The target is a DUF4440 domain-containing protein from Xanthomonadales.

Target sequence: MTRLRTLGRLLLLGLLVAVSACTRGGDEQRLRAALEDMHTAIEQRRPGDFIDFVAEDFTGAEGTLDRAALHNLLRGQVLRNERIDVVLGPADIQIQGDRATVSVTATLAGGSGGWLPERGAVYAITSGWRRDGGDWRCVNAQWRQSL

Starting minibinder: SLEEIKKTKKQLEFAIIVLKLIKKFTKQIKKSLKKDKEEDKELKKKGGKGKKKREEVQRKIRRHRKELKKLRKNKKQAKPVIKEKIKKLIELLN

Backbone model:
């Protein structure tokens, strides 16, 4: 068991900066990879792969939706749509420690065979994220449909 | 029927908005990519002193190129849908 020791301000400061810089750089890359994987999961109609990035204590839609309900919602979309297409705008990611906020505009379209034939919506999505053991998981989300 | 005309109009309006968003996102990413390419060029001049920062910028460039590729695919899919819905709407109005 290693304990932090009082060795001097320069050694402690150097350790803190090195850890922060390494963690912060890798965290954004991992979070963007998670967003990419969630995007793929939806388009491949694999709601279980999407839900793997959602925390057990997730709350969405201002507290009206939990993880299980989100999973069922996604399953329903897969059942209703033979094809699901997602267009994502640039993600705005703000990371502070083991927490992050992600804002993105997403267009979702689904149907029986063609791009945008039956269903479609544009969402402005803001989500909160927590890093648990190196893995980023979504803990909350709010979205507003503009179409 | 009136109901089918209303449905087709909504689908066309949505497709047009999505195409406008694709163009907007593409412009934003191209602007970021241009800045990153300029930064990469400047960091190349510094040699070993800028190596760590240069690797970060190069990762951003690869990400932006991947994002642009996806948007180009979505644009190629959106344009035929708009043409199809216009054609269908004309047929329904005749």
């Amino acid at each position: 068991m290693t304990r932090l020791r009082t060795l001097g301000r320069l050694l402690l400061l150097g350790l803190l900066v090195a850890v922060s810089a390494c963690t912060r750089g890798g965290d954004e890359q991992r979070l963007r990879a998670a967003l990419e994987d969630m995007h793929t999961a939806i388009e491949q109609r694999r709601p279980g792969d999407f839900i793997d990035f959602v925390a057990e204590d997730f709350t969405g839609a201002e507290g009206t939706l939990d993880r299980a309900a989100l999973h069922n919602l996604l399953r329903g979309q897969v059942l209703r749509n033979e094809r699901i297409d997602v267009v994502l705008g640039p993600a705005d990611i703000q990371i502070q420690g083991d927490r992050a906020t992600v804002s993105v505009t997403a267009t979702l379209a689904g149907g029986s065979g063609g791009w945008l034939p039956e269903r479609g919506a544009v969402y402005a999505i803001t989500s909160g994220w927590r890093r648990d053991g190196g893995d980023w998981r979504c803990v909350n989300a709010q979205w507003r449909q503009s179409l | 029927s009136l109901e089918e005309i209303k449905k087709t109009k909504k689908q066309l309006e949505f497709a047009i908005i999505v195409l406008k968003l694709i163009k907007k996102f593409t412009k934003q990413i191209k602007k970021s990519l241009k800045k990153d390419k300029e930064e990469d060029k400047e960091l190349k001049k510094k040699g070993g002193k800028g190596k760590k920062k240069r690797e970060e910028v190069q990762r951003k460039i690869r990400r932006h190129r991947k994002e642009l590729k996806k948007l180009r695919k979505n644009k190629k899919q959106a344009k035929p849908v708009i043409k199809e819905k216009i054609k269908k709407l004309i047929e329904l109005l005749n």

All structures and outcomes here are computed predictions, and none has been checked by experiment.

## Mutant 1: L71Y

Problem: Is the predicted effect of L71Y on affinity positive, negative, or null?

Solution: Strongly positive. Leu71, on the binder's second helix, only grazes target Val87 and Leu88. Tyrosine is longer and carries a hydroxyl, and its new hydrogen bond to the Leu88 backbone plausibly explains the gain. This mutant becomes the parent sequence.

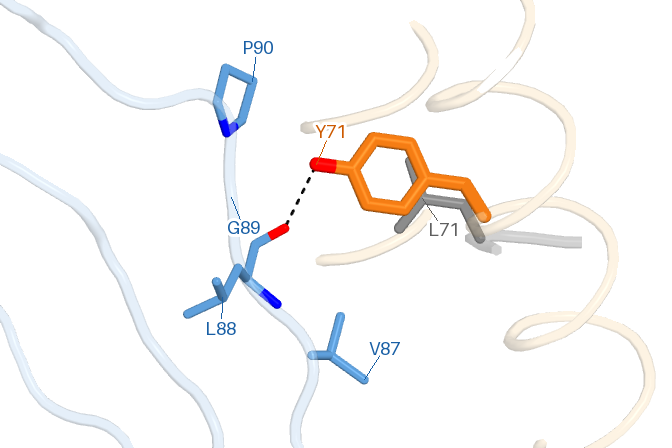
L71Y beside target Val87 to Pro90, with the old side chain gray, the new one orange and target residues blue. Only one of the repeated predictions is pictured each time, with dashes for its possible hydrogen bonds; the text follows the consensus of the predictions, so the two can differ.

## Mutant 2: N74F/A78I

Problem: How would you characterise the effect of N74F/A78I on binding?

Solution: Very unfavourable: predicted binding suffers badly. These second-helix positions still touch target Val87 and Trp115, respectively, but binder Phe25 loses target Leu88 and binder Gln28 loses target Pro90. The added bulk may displace the first helix.

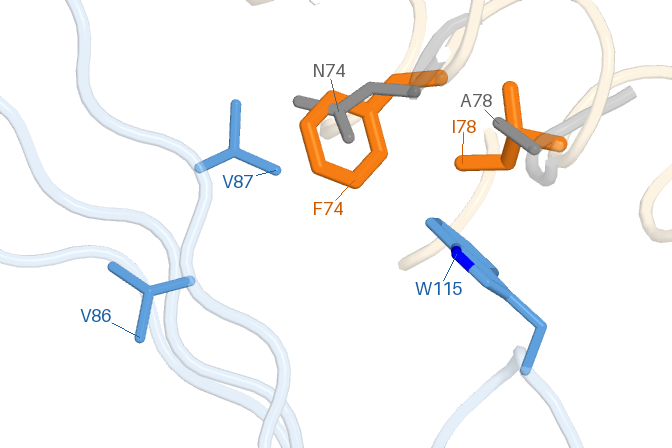
N74F/A78I with target Val86, Val87 and Trp115.

## Mutant 3: Q11K/V81Q

Problem: What happens to binding in the Q11K/V81Q mutant?

Solution: It is expected to go down. On the binder's first helix, position 11 trades a hydrogen bond to the backbone of target Pro117 for contact with Glu118. On the second, position 81 turns polar and shifts from target Trp115 to Leu116. Either edit could be responsible.

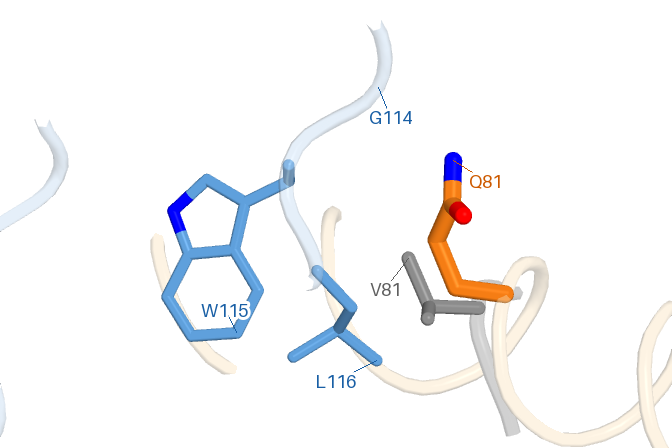
V81Q with target Gly114, Trp115 and Leu116.

## Mutant 4: I29L

Problem: Is I29L an upgrade over the parent sequence?

Solution: No, it's a predicted downgrade. First-helix Ile29 rests against target Pro90, whereas leucine finds no lasting partner. Binder Gln28 also loses Pro90, and binder Arg59 loses its hydrogen bond to target Gln29. Branching seems to matter here even at equal size.

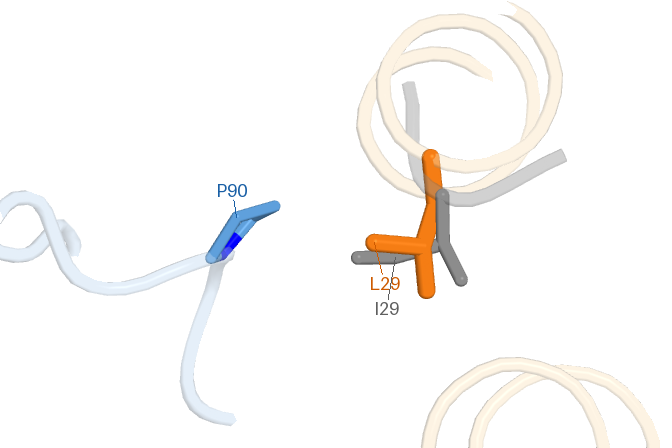
I29L beside target Pro90.

## Mutant 5: F25T

Problem: Is the modelled effect of F25T on affinity positive, negative, or null?

Solution: Strongly negative. Phe25, on the binder's first helix, covers target Val87, Leu88, Gly89, Pro90 and Thr105. With threonine, no reliable bound arrangement emerges, probably because a small polar group cannot cover this broad, mostly nonpolar patch.

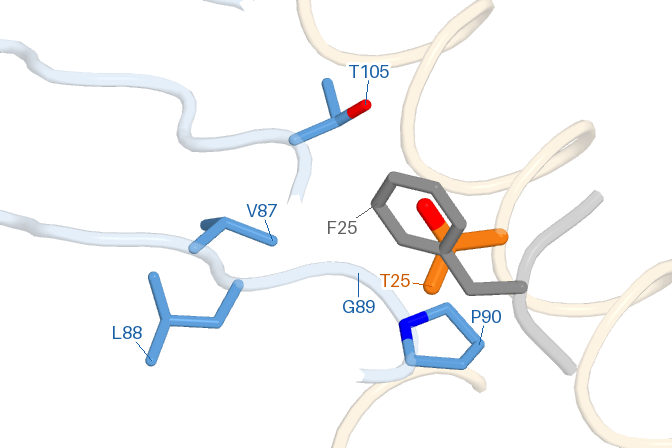
F25T with target Val87 to Pro90 and Thr105.

## Mutant 6: F25I

Problem: How does F25I affect binding to the target?

Solution: Very unfavourably, according to the prediction. Isoleucine keeps position 25 hydrophobic, yet the binder can no longer be placed with confidence. Greasiness alone appears unable to replace the flat ring.

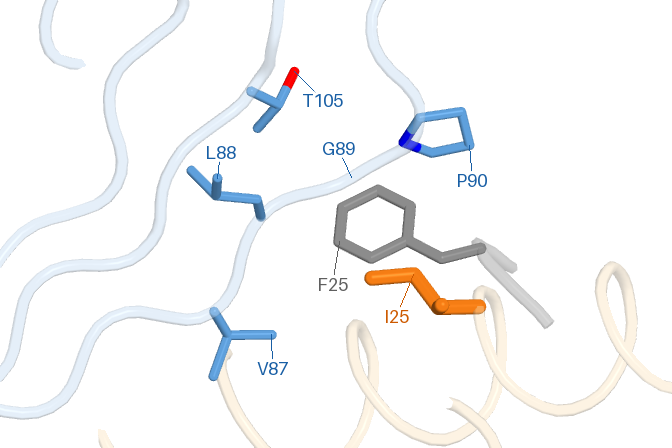
F25I beside target Val87 to Pro90 and Thr105.

## Mutant 7: F25K/A78V

Problem: What happens to binding with F25K/A78V?

Solution: It is predicted to fall sharply. A flexible, charged chain replaces the ring, and the docking becomes uncertain. The earlier Phe25 edits make lysine the suspect, while the effect of valine opposite target Trp115 cannot be read here.

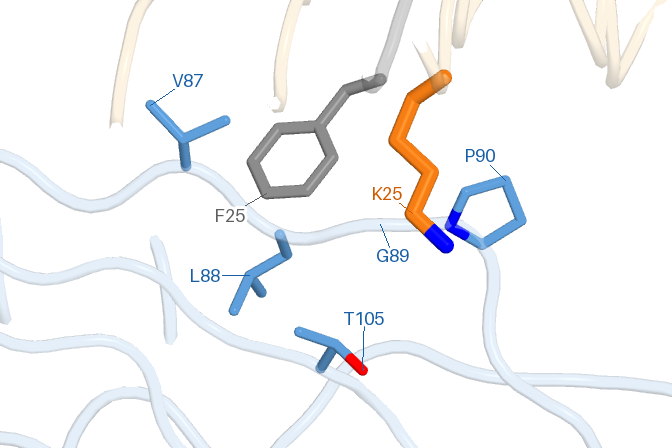
F25K with target Val87 to Pro90 and Thr105.

## Mutant 8: Q28V

Problem: Is Q28V an upgrade for binding?

Solution: No, it's a predicted sideways move. Both side chains reach target Pro90 from the first helix, suggesting that this contact does not need glutamine's amide. The parent sequence keeps Gln28.

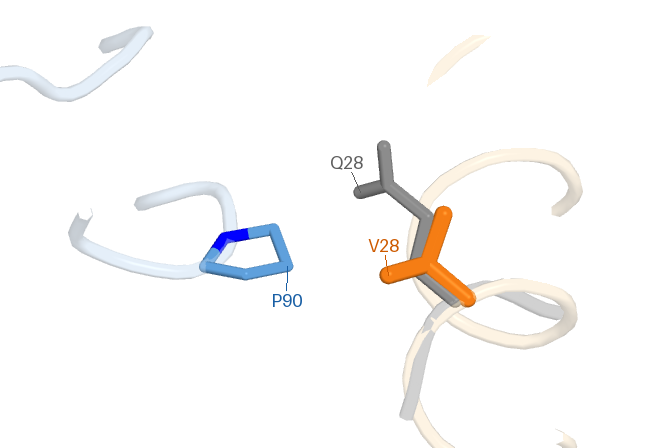
Q28V beside target Pro90.

## Mutant 9: V18A

Problem: Is the computed effect of V18A on affinity positive, negative, or null?

Solution: Strongly negative. Val18, on the binder's first helix, nestles against target Thr107 and Trp115. Alanine only brushes Thr107, so removing two methyl groups probably leaves a gap in the interface.

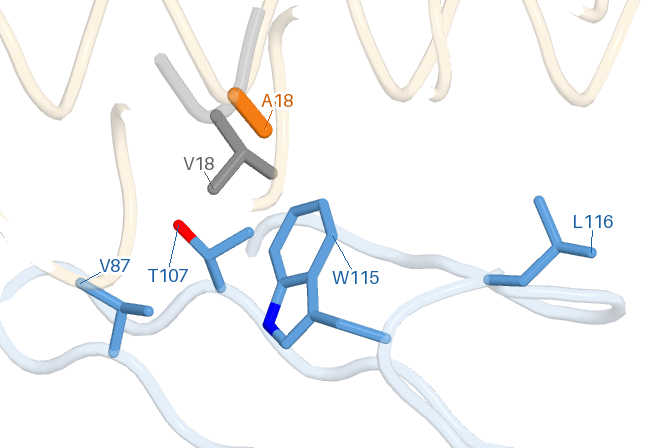
V18A with target Val87, Thr107, Trp115 and Leu116.

## Mutant 10: Q11R/A78L

Problem: How would you characterise the effect of Q11R/A78L?

Solution: Neutral: predicted binding is essentially unaltered. Binder Arg11 preserves the hydrogen bond to the backbone of target Pro117 and adds contact with Glu118. Binder Leu78 meets target Trp115, as alanine did. The larger side chains bring no clear benefit together, and neither is kept.

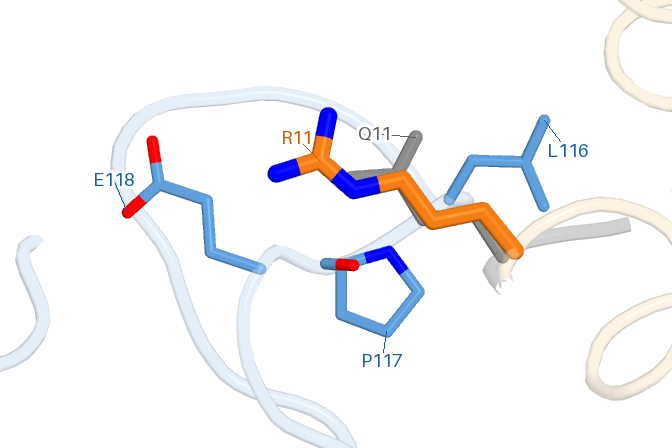
Q11R with target Leu116, Pro117 and Glu118.

## Mutant 11: F14Y

Problem: What happens to binding in the F14Y mutant?

Solution: It is expected to stay put. First-helix Phe14 lies against target Leu116, Gly120 and Ala121. Tyrosine retains these, reaches target Leu147, and hydrogen-bonds to Thr107 and the Ala121 backbone. The added contacts don't explain the flat result, though pulling a hydroxyl out of water may offset them. Phe14 stays.

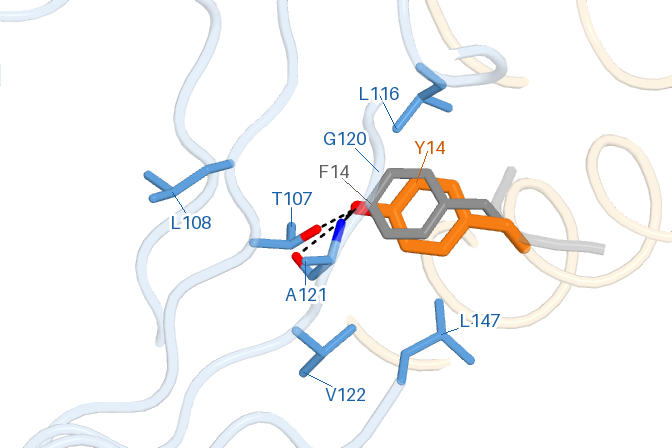
F14Y with target Thr107, Leu116, Gly120, Ala121 and Leu147.

## Mutant 12: F25L

Problem: Does F25L improve on the parent sequence?

Solution: No, it's a large predicted downgrade. Like isoleucine, leucine yields no trustworthy complex. Moving the branch point apparently cannot recreate the aromatic face that covers target Val87 to Pro90.

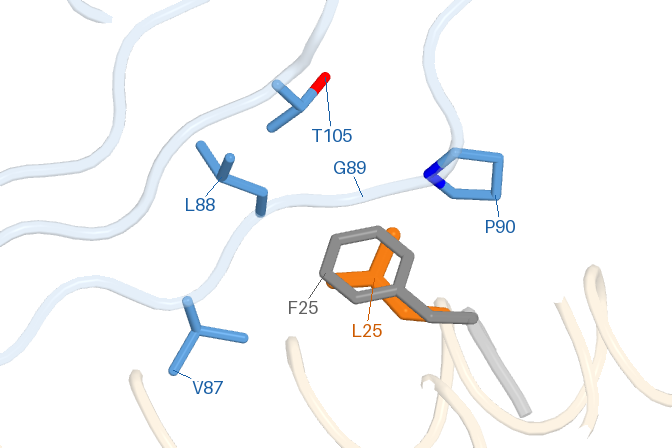
F25L with target Val87 to Pro90 and Thr105.

## Mutant 13: F14A/F25Y

Problem: Is the predicted effect of F14A/F25Y on affinity positive, negative, or null?

Solution: Strongly negative. Binder Ala14 gives up the ring's packing and merely skims target Pro117 and Glu118. Binder Tyr25 holds target Val87 to Pro90 but loses Thr105. The lost bulk at position 14 is a plausible cause, although neither edit is tested alone.

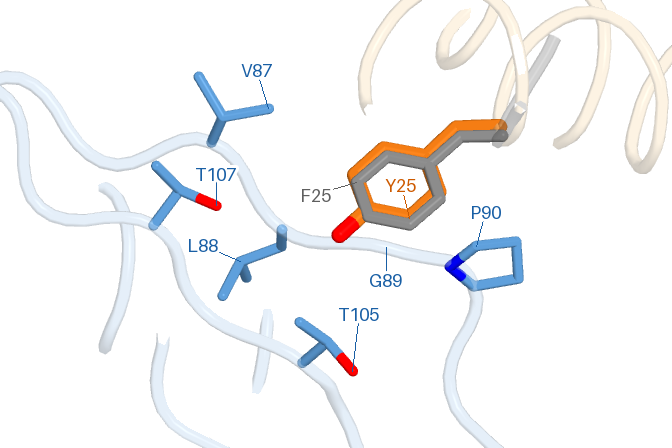
F25Y with target Val87 to Pro90, Thr105 and Thr107.

## Mutant 14: I17W

Problem: How does I17W affect binding to the target?

Solution: Very unfavourably: modelled binding suffers greatly. This first-helix position touches target Leu147 before and after, and binder Phe14 now reaches Leu147 too. These contacts leave the drop unexplained.

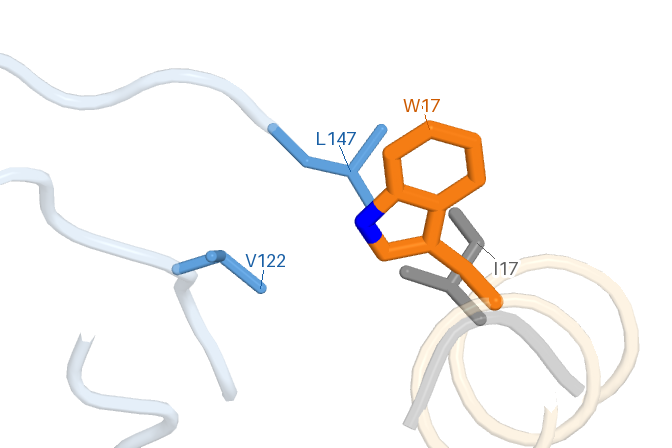
I17W with target Val122 and Leu147.

## Mutant 15: Q28V/Q77I

Problem: What happens to binding with Q28V/Q77I?

Solution: It is predicted to go down. Binder Val28 still meets target Pro90. Second-helix Ile77 stays against target Trp115 but cannot form glutamine's hydrogen bond to it, and binder Phe25 loses target Val87. Since Q28V alone is neutral, Q77I is the likelier cause.

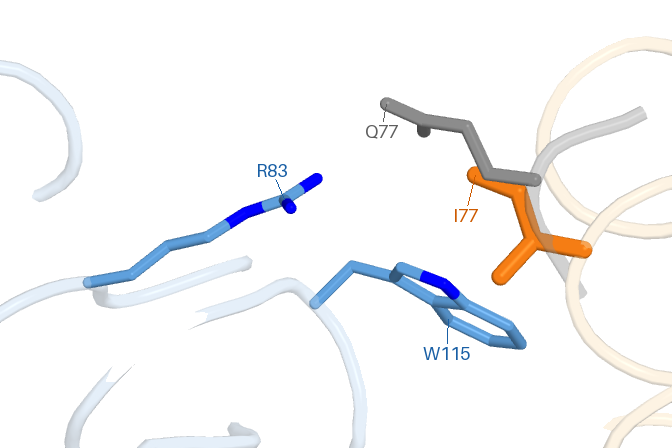
Q77I with target Arg83 and Trp115.

## Mutant 16: K70R/A78V

Problem: Is K70R/A78V an upgrade over the parent sequence?

Solution: Yes, it's a predicted upgrade. On the binder's second helix, Arg70 keeps lysine's salt bridge with target Glu36 and adds packing and a hydrogen bond with target His39. Arginine's broad charged tip suits such double duty. Binder Val78 maintains the contact with target Trp115. The credit cannot be divided, and both edits join the parent sequence.

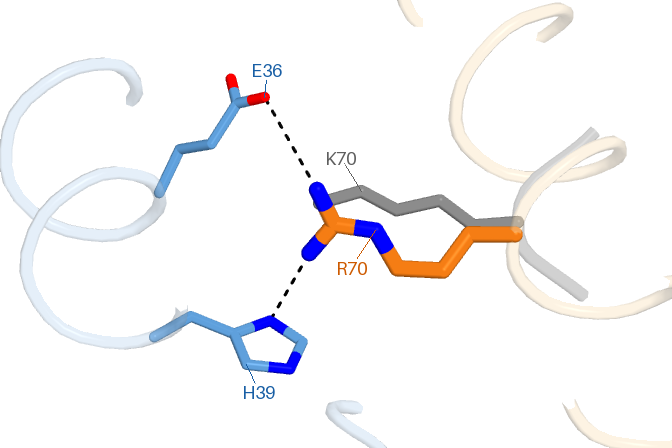
K70R with target Glu36 and His39.

## Mutant 17: F25V/V81F

Problem: Is the computed effect of F25V/V81F on affinity positive, negative, or null?

Solution: Strongly negative. The binder loses its ring at position 25, gains one at position 81, which faces target Trp115 in the parent sequence, and has no dependable placement. F25V fits the earlier pattern, but V81F may contribute.

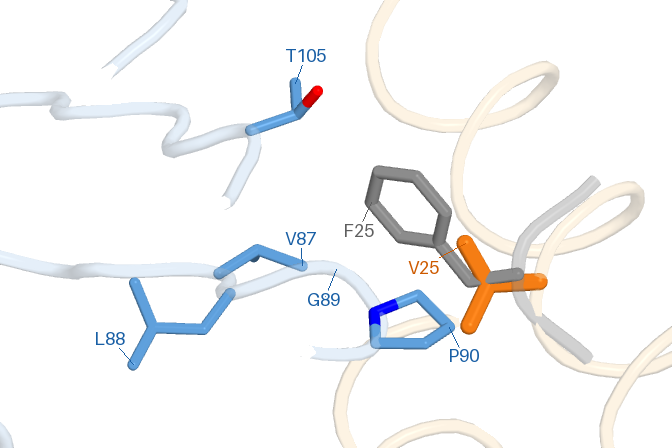
F25V laid onto the earlier design's pose, with target Val87 to Pro90 and Thr105.

## Mutant 18: F25W

Problem: How would you characterise the effect of F25W on binding?

Solution: Favourable: predicted binding improves. Tryptophan keeps all of phenylalanine's partners and extends to target Thr107, consistent with a patch that prefers a broad aromatic face. Binder Gln11 and Ala15 gain packing against target Pro117 and Trp115, respectively, while binder Gln28 loses target Pro90. The edit is kept.

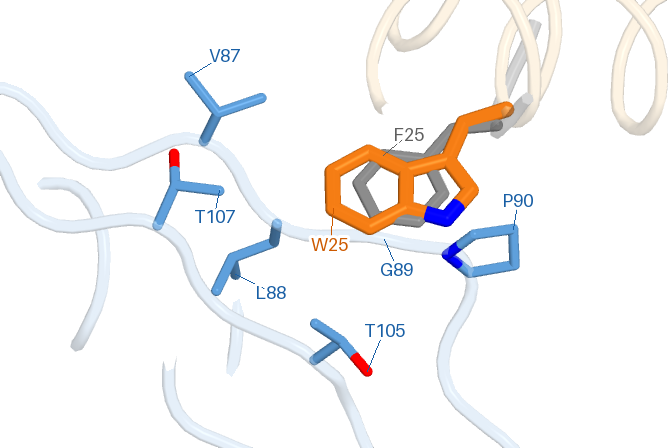
F25W with target Val87 to Pro90, Thr105 and Thr107.

## What this target wants

The best design is F25W/K70R/L71Y/A78V, which has a confidently modelled interface and is predicted to bind far better than the start.

Final sequence: SLEEIKKTKKQLEFAIIVLKLIKKWTKQIKKSLKKDKEEDKELKKKGGKGKKKREEVQRKIRRHRKELKRYRKNKKQVKPVIKEKIKKLIELLN

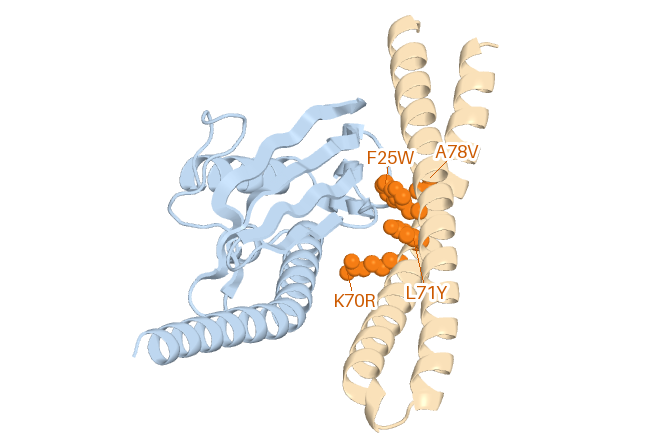
The final complex, with the target pale blue, the binder pale orange and side chains that differ from the start as orange spheres.

On the binder's first helix, the predictions favour a large aromatic at position 25, with tryptophan the best tried, spread over target Val87 to Pro90, Thr105 and Thr107. They also favour a ring at 14 against target Gly120 and Ala121, valine at 18 against target Thr107 and Trp115, and isoleucines at 17 and 29 against target Leu147 and Pro90.

On the second helix, they favour tyrosine at 71 to hydrogen-bond with the backbone of target Leu88, and probably glutamine at 77 beside target Trp115, which also meets nonpolar side chains at 78 and 81. Arginine at 70, facing target Glu36 and His39, is favoured in combination with valine at 78.

The predictions argue against non-aromatic residues at binder position 25, alanine at 18, tryptophan at 17 and leucine at 29, as well as the pairs N74F/A78I, Q11K/V81Q and F14A/F25Y. They favour preserving the close nonpolar fit first, since extra hydrogen bonds do not always bring a gain.